Mutating a nanobody against thioredoxin

Target, thioredoxin (possibly a single domain): MKFEQPDDIQLDGLAERLDGLEETWGNALEKNLIEMNLDPNLKHSVIFIDNLETRVFCCEECDHWRRVEIRVYNEIADRKMCEDCDENY

Starting nanobody: QVQLVESGGGSVQPGGSLRLSCVVSGYTITGLGFGWFRQVPGKGLEWVSGINGGSGNTYYADSVKGRFTISQDNAKNTVYLQMNSLKPEDTAMYYCAAYGEYSTPFSEDAYWGKGTQVTVSS

The two are predicted to dock like this:
């Protein structure tokens, strides 16, 4: 098995670092990947992004990283956002 | 051998549309992750969009959200990039990259096409 993708422990740790940040998706990922000694090219892997987004996501409305449990689909905006932003519609 | 062949590039005026194709041979696209990248001469490589061939989940750079759509046709083993509302800054050579479940686009075992040129000018 190649180890170019993080395991669940590393993904959980990365999600904990991201949760609550107010940073753009790319900047937050690159910085925290480097700090965890993970490959910053992971931000370009859709396999990594899918695995991370089972845990956290960056809300496109407010640029806050949130746990996926508060992610909702807003039909007016036709995109996913956090519950706090969804309340403004 | 896995091979990627891009096509669909060309010249269009601002506001125009193009659809790029990335035809894959040697492996089924449902087992791969994909990325579209672009490069302006003298500049670095820029990630544009990605699709997980297994999950169907899609991702976009901020600069193209709402204008570009990545998709797949499993029957044709092909990944597409529909580019609408094209701007002069979208002018670049566009590359398709594919990679396995445990890899990234820049892994030694990633596959890249030779690219297709997109030019947006009046």
């Amino acid at each position: 098995m190649k180890f170019e993708q993080p395991d669940d422990i590393q993904l959980d740790g990365l999600a904990e670092r991201l949760d609550g940040l107010e940073e753009t998706w790319g900047n937050a990922l690159e910085k925290n990947l480097i700090e965890m000694n993970l490959d910053p090219n992971l931000k370009h892997s859709v396999i990594f992004i899918d695995n991370l987004e089972t845990r956290v996501f960056c809300c496109e409305e407010c640029d806050h990283w949130r746990r996926v449990e508060i992610r909702v689909y807003n039909e007016i905006a036709d995109r996913k956002m956090c519950e706090d932003c969804d309340e403004n519609y | 051998q896995v091979q990627l062949v891009e096509s669909g590039g060309g010249s269009v005026q601002p506001g125009g549309s193009l659809r790029l194709s990335c035809v894959v041979s040697g492996y089924t696209i449902t087992g791969l992750g994909f990325g579209w990248f672009r490069q302006v001469p003298g500049k670095g490589l820029e990630w544009v969009s990605g699709i997980n061939g297994g999950s169907g989940n899609t991702y976009y750079a901020d600069s193209v959200k709402g204008r570009f759509t990545i998709s797949q046709d499993n029957a044709k083993n092909t990944v597409y990039l529909q580019m609408n509302s094209l701007k002069p800054e979208d002018t670049a050579m566009y590359y398709c990259a594919a990679y396995g479940e445990y890899s990234t686009p820049f892994s030694e075992d990633a596959y890249w096409g030779k690219g297709t040129q997109v030019t947006v000018s009046s």

The site includes the target's helical residues Asn41, His44, Val46, Ile47, Ile49 and Asp50, and loop residues Gln5 and Ser45. The nanobody meets it with CDR2, CDR3 and framework residues, numbered sequentially rather than by an antibody scheme. All structures and effects on binding here are computed, not measured. Each round mutates the parent, the best design so far.

What does F34M/N52R do, when CDR1's Phe34 grazes target Val46 and CDR2's Asn52 rests on Val46 and hydrogen-bonds to Asp50? The pair is predicted to be very damaging, and no reliable pose emerges. Arginine could complement Asp50 but may be too long here, although Met34 could also be responsible.

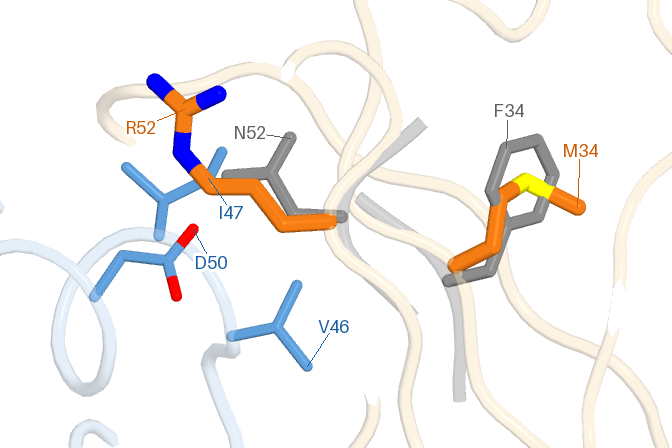
F34M/N52R overlaid on the parent's pose near target Val46, Ile47 and Asp50, with old side chains gray, new ones orange and target residues blue. Here and below, any dashes link polar atoms that lie close in one sampled model; only those that persist from model to model count as bonds in the text.

How does Y102H/S107H fare in CDR3, where Tyr102 brushes target Glu4 and Gln5 and Ser107 hydrogen-bonds to Glu4? By the model, this variant is less likely to bind. His102 remains marginal, while His107 keeps the bond and adds packing on Glu4, so the contacts do not explain the decline.

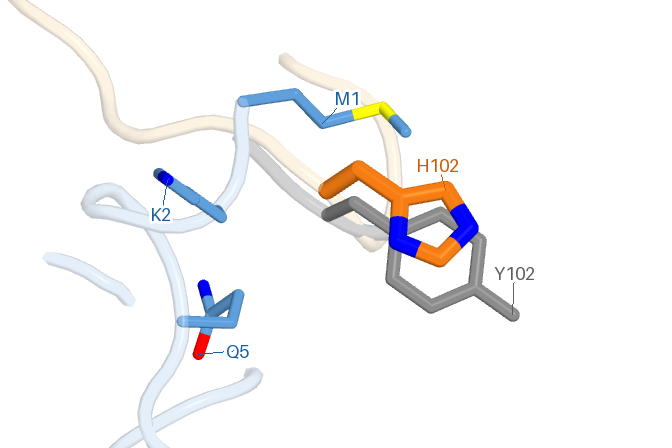
Y102H beside target Met1, Lys2 and Gln5.

Pro105 lies against target His44 and Ser45, and Ser107 bonds to Glu4, so what follows from P105L/S107D? Binding becomes far less likely by the model, which cannot place the nanobody with confidence. Losing proline may loosen CDR3, and aspartate may repel Glu4.

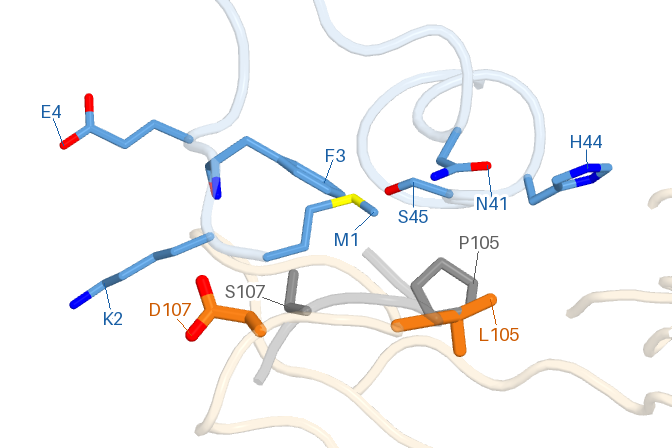
P105L/S107D with target residues Met1 to Glu4, Asn41, His44 and Ser45.

Tyr99 in CDR3 hydrogen-bonds to the target backbone at His44 and Val46 and contacts Ser45, Val46 and Ile47. What happens with Y99V? This mutation alone is predicted to be severely damaging, leaving the pose uncertain. Valine presumably lacks both the reach and the hydroxyl that engage this backbone.

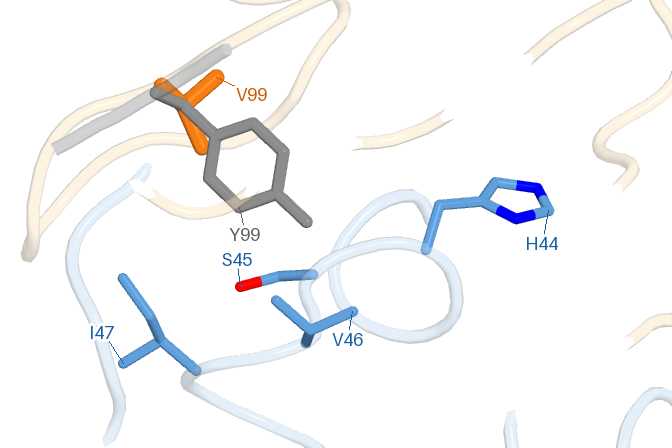
Y99V beside target His44, Ser45, Val46 and Ile47.

What about G50L/Y102D/T104F, given that CDR2's Gly50 scarcely meets target Val46, Tyr102 skims Glu4 and Gln5, and Thr104 sits on Leu42 and Ser45? The combination is predicted to be advantageous and becomes the parent. Leu50 lightly touches a patch including Trp25 and Ile49, Asp102 bonds to Gln5 and contacts Ile47, and Phe104 lies on Phe3 and Asn41. The pose shifts: binder Trp47 and Tyr59 reach target Trp25, and Tyr59 bonds to Glu53, while binder Ser55 and Asn57 release Asp50. Added nonpolar contact may help, but no single mutation can be credited.

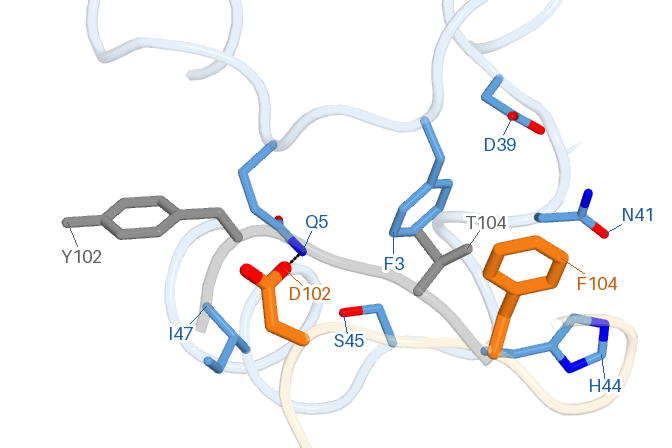
Y102D and T104F among target Phe3, Gln5, Asn41 and Ile47.

Binder Ile51 grazes target Val46, Glu101 uses its backbone to bond with Ser45, Val46 and Ile47, and Pro105 rests on His44. How does I51W/E101Y/P105S compare? It is much less likely to bind, by the model, and has no dependable pose. Bulkier residues or a looser loop could disturb the backbone pairing.

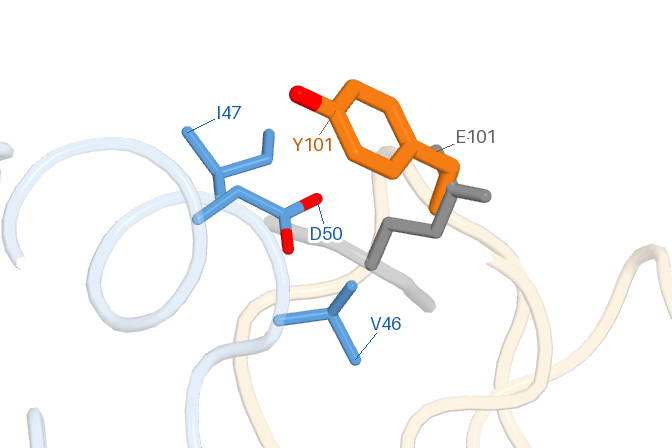
E101Y near target Val46, Ile47 and Asp50.

What does G33I do in CDR1, where Gly33 only just touches target Val46? The predicted damage is large, and no convincing complex forms. There may be little room for a side chain, or the loop may need glycine's flexibility.

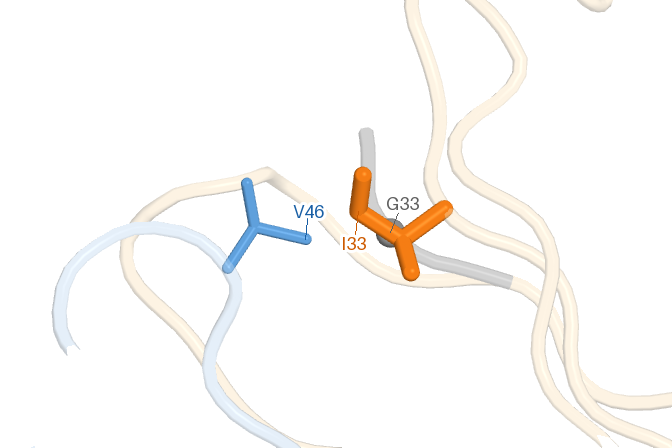
G33I next to target Val46.

CDR2's Thr58 brushes target Glu60, and CDR3's Gly100 has no consistent partner. What comes of T58R/G100W? The model makes this variant more likely to bind, and both mutations are carried forward. Arg58 forms a salt bridge with Asp78, on a target strand, and bonds to its backbone. Binder Asp102 gains a backbone bond to Gln5 but leaves Ile47. Trp100 makes no lasting contact, so the charge pair is the likelier explanation, though it is not tested alone.

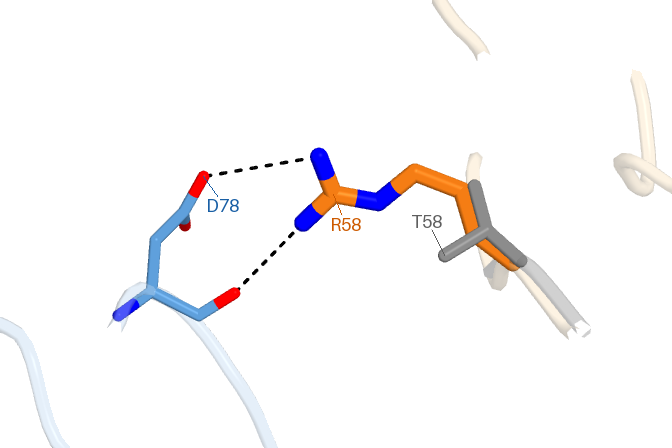
T58R with target Asp78.

How does N52T/Y99L/F106I fare, with Asn52 on target Val46 and Asp50, Tyr99 bonded to the His44 backbone, and Phe106 skimming Asn41 and His44? It is predicted to be highly damaging, with the pose unresolved. Threonine may fall short of Asp50 and leucine has no hydroxyl, but their effects cannot be separated from that of Ile106.

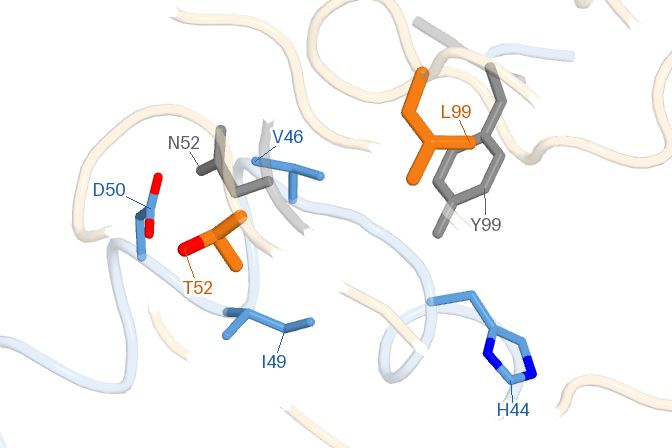
N52T and Y99L near target His44, Val46, Ile49 and Asp50.

Tyr99 and Pro105 both lean on target His44, so what is the effect of Y99R/P105A? The model finds binding far less likely and settles on no trustworthy arrangement. Arginine can donate hydrogen bonds but may not replace tyrosine's ring, and alanine gives up proline's rigidity.

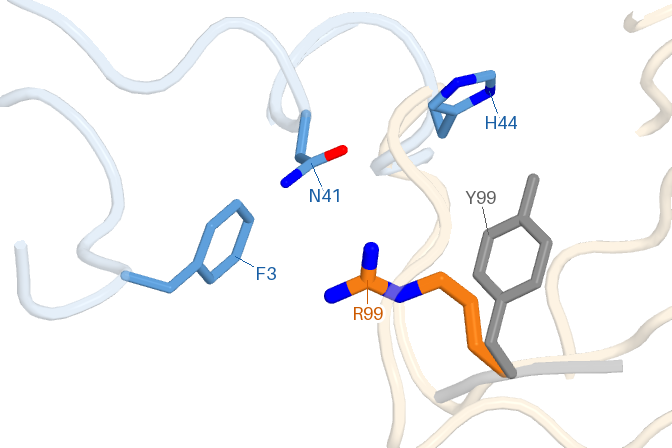
Y99R overlaid on the parent's pose, with target Phe3, Asn41 and His44.

CDR2's Tyr59 lies on target Trp25 and Ile49 and bonds to Glu53 and Lys80, while Tyr99 holds His44. What does Y59H/Y99M bring? This pair is predicted to be strongly damaging. His59 still contacts Trp25 and Ile49 and bonds to Trp25 and Glu53, and binder Asn57 gains bonds to Asp50 and Glu53. However, Met99 hardly reaches His44, binder Phe37 loses it, and Glu101 loses its bond to Ser45. A weakened hold around His44 is the plausible cause.

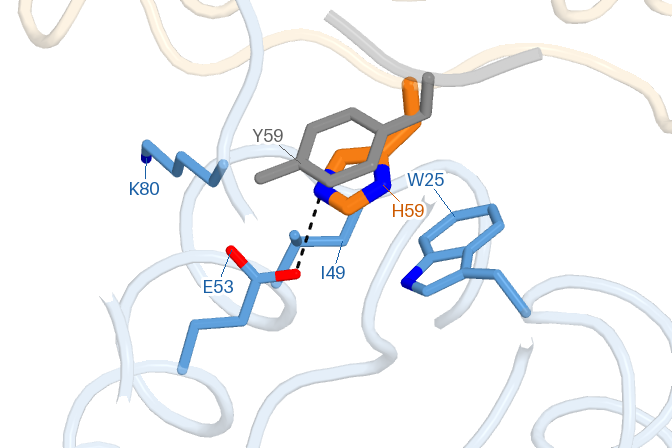
Y59H among target Trp25, Ile49, Glu53 and Lys80.

What does Y59K do to the same tyrosine, with its contacts to target Trp25, Ile49, Glu53 and Lys80? It is predicted to be advantageous and joins the parent. Lysine's hydrocarbon stem keeps the packing on Trp25 and Ile49, and its charged tip forms a salt bridge with Glu53. Binder Ser55 and Asn57 regain Asp50, and Asn57 also bonds to Glu53. Positive charge appears to suit this acidic helix face.

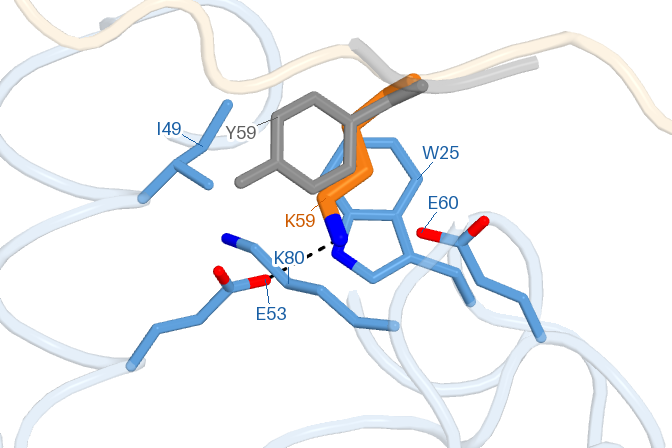
Y59K with target Trp25, Ile49, Glu53, Glu60 and Lys80.

Phe106 only grazes target Asn41 and His44, so how does F106Y fare? It is predicted to be tolerated, with essentially no change, and the parent stays. Tyr106 is equally peripheral, and its hydroxyl apparently finds no partner.

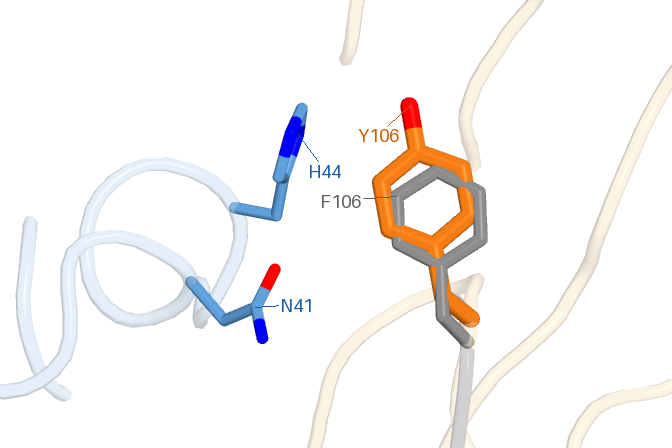
F106Y beside target Asn41 and His44.

What about N52Q/F106H, which replaces Asn52, on target Val46 and Asp50, along with the same Phe106? Binding is much less likely, by the model, and the pose is unreliable. Glutamine keeps the amide but adds length, which may spoil a close fit, though His106 could contribute.

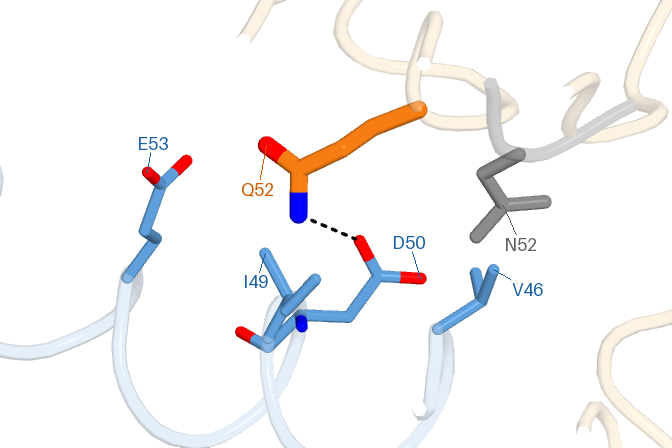
N52Q near target Val46, Ile49, Asp50 and Glu53.

How does G33N alter Gly33's faint contact with target Val46? It is predicted to be very damaging. Asn33 does pack against Val46, and CDR3 gains contacts with Met1 and Lys2. Yet binder Ser55 loses Asp50, Asn57 loses Lys80, and Tyr99 stops packing on His44. As with isoleucine, a side chain here seems to unsettle the surrounding fit.

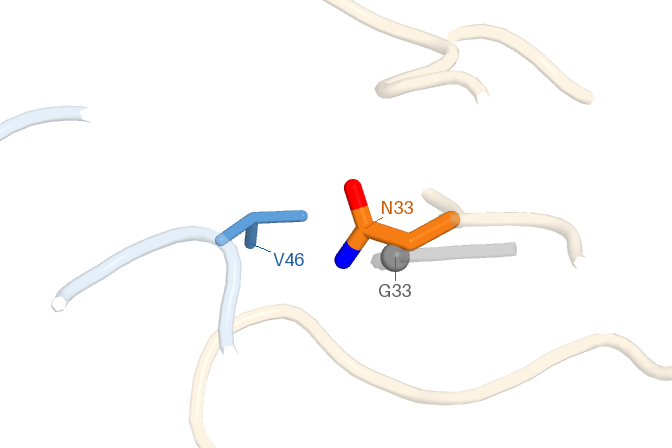
G33N next to target Val46.

What does N52P do, given Asn52's packing on target Val46 and bond to Asp50? By the model, the variant is far less likely to bind, and no credible pose appears. Proline cannot donate that hydrogen bond and may also distort CDR2.

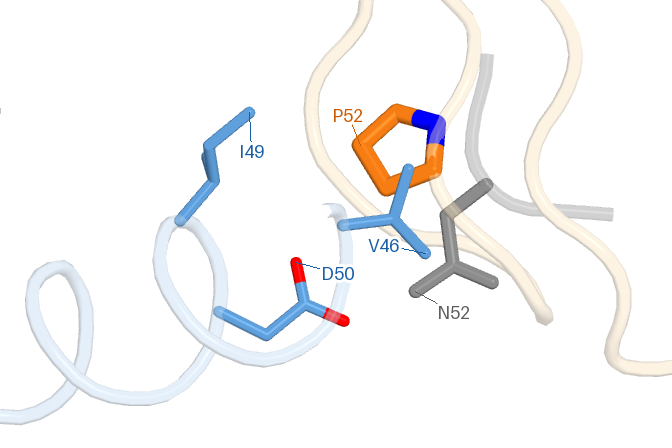
N52P overlaid on the parent's pose, with target Val46, Ile49 and Asp50.

The best design carries G50L/T58R/Y59K/G100W/Y102D/T104F. It has a confidently modelled interface and is far more likely to bind than the starting nanobody, by the model.

Its sequence: QVQLVESGGGSVQPGGSLRLSCVVSGYTITGLGFGWFRQVPGKGLEWVSLINGGSGNRKYADSVKGRFTISQDNAKNTVYLQMNSLKPEDTAMYYCAAYWEDSFPFSEDAYWGKGTQVTVSS

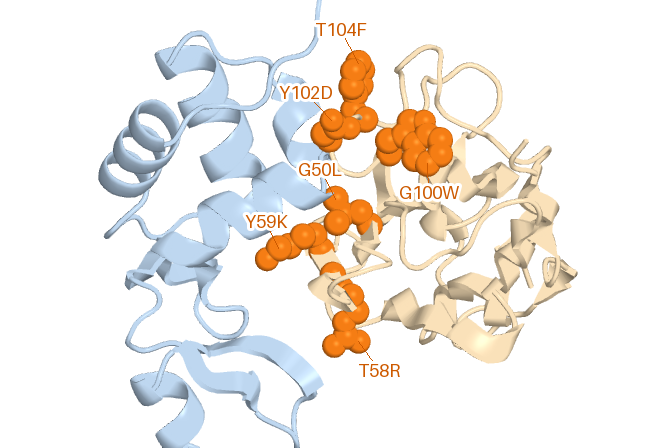
The final complex, with target pale blue, binder pale orange and side chains that differ from the start as orange spheres.

The predictions favor a binder that surrounds target His44 with Phe37, Trp47, Leu50, Tyr99 and Pro105, and pairs the backbone of Glu101 with target residues Ser45 to Ile47. They favor short polar side chains at 52, 55 and 57 facing Asp50, lysine at 59 reaching across Trp25 and Ile49 to Glu53, and arginine at 58 facing Asp78. Aspartate at 102 near Gln5 and phenylalanine at 104 on Phe3 also fit, although, like Leu50, Arg58 and Trp100, they are supported only in combination. Position 106 accepts phenylalanine or tyrosine.

The predictions argue against adding a side chain at Gly33 or replacing Asn52 or Tyr99, where every variant fares much worse and single mutations support the pattern. Replacing Pro105 also looks risky, though it is never changed alone.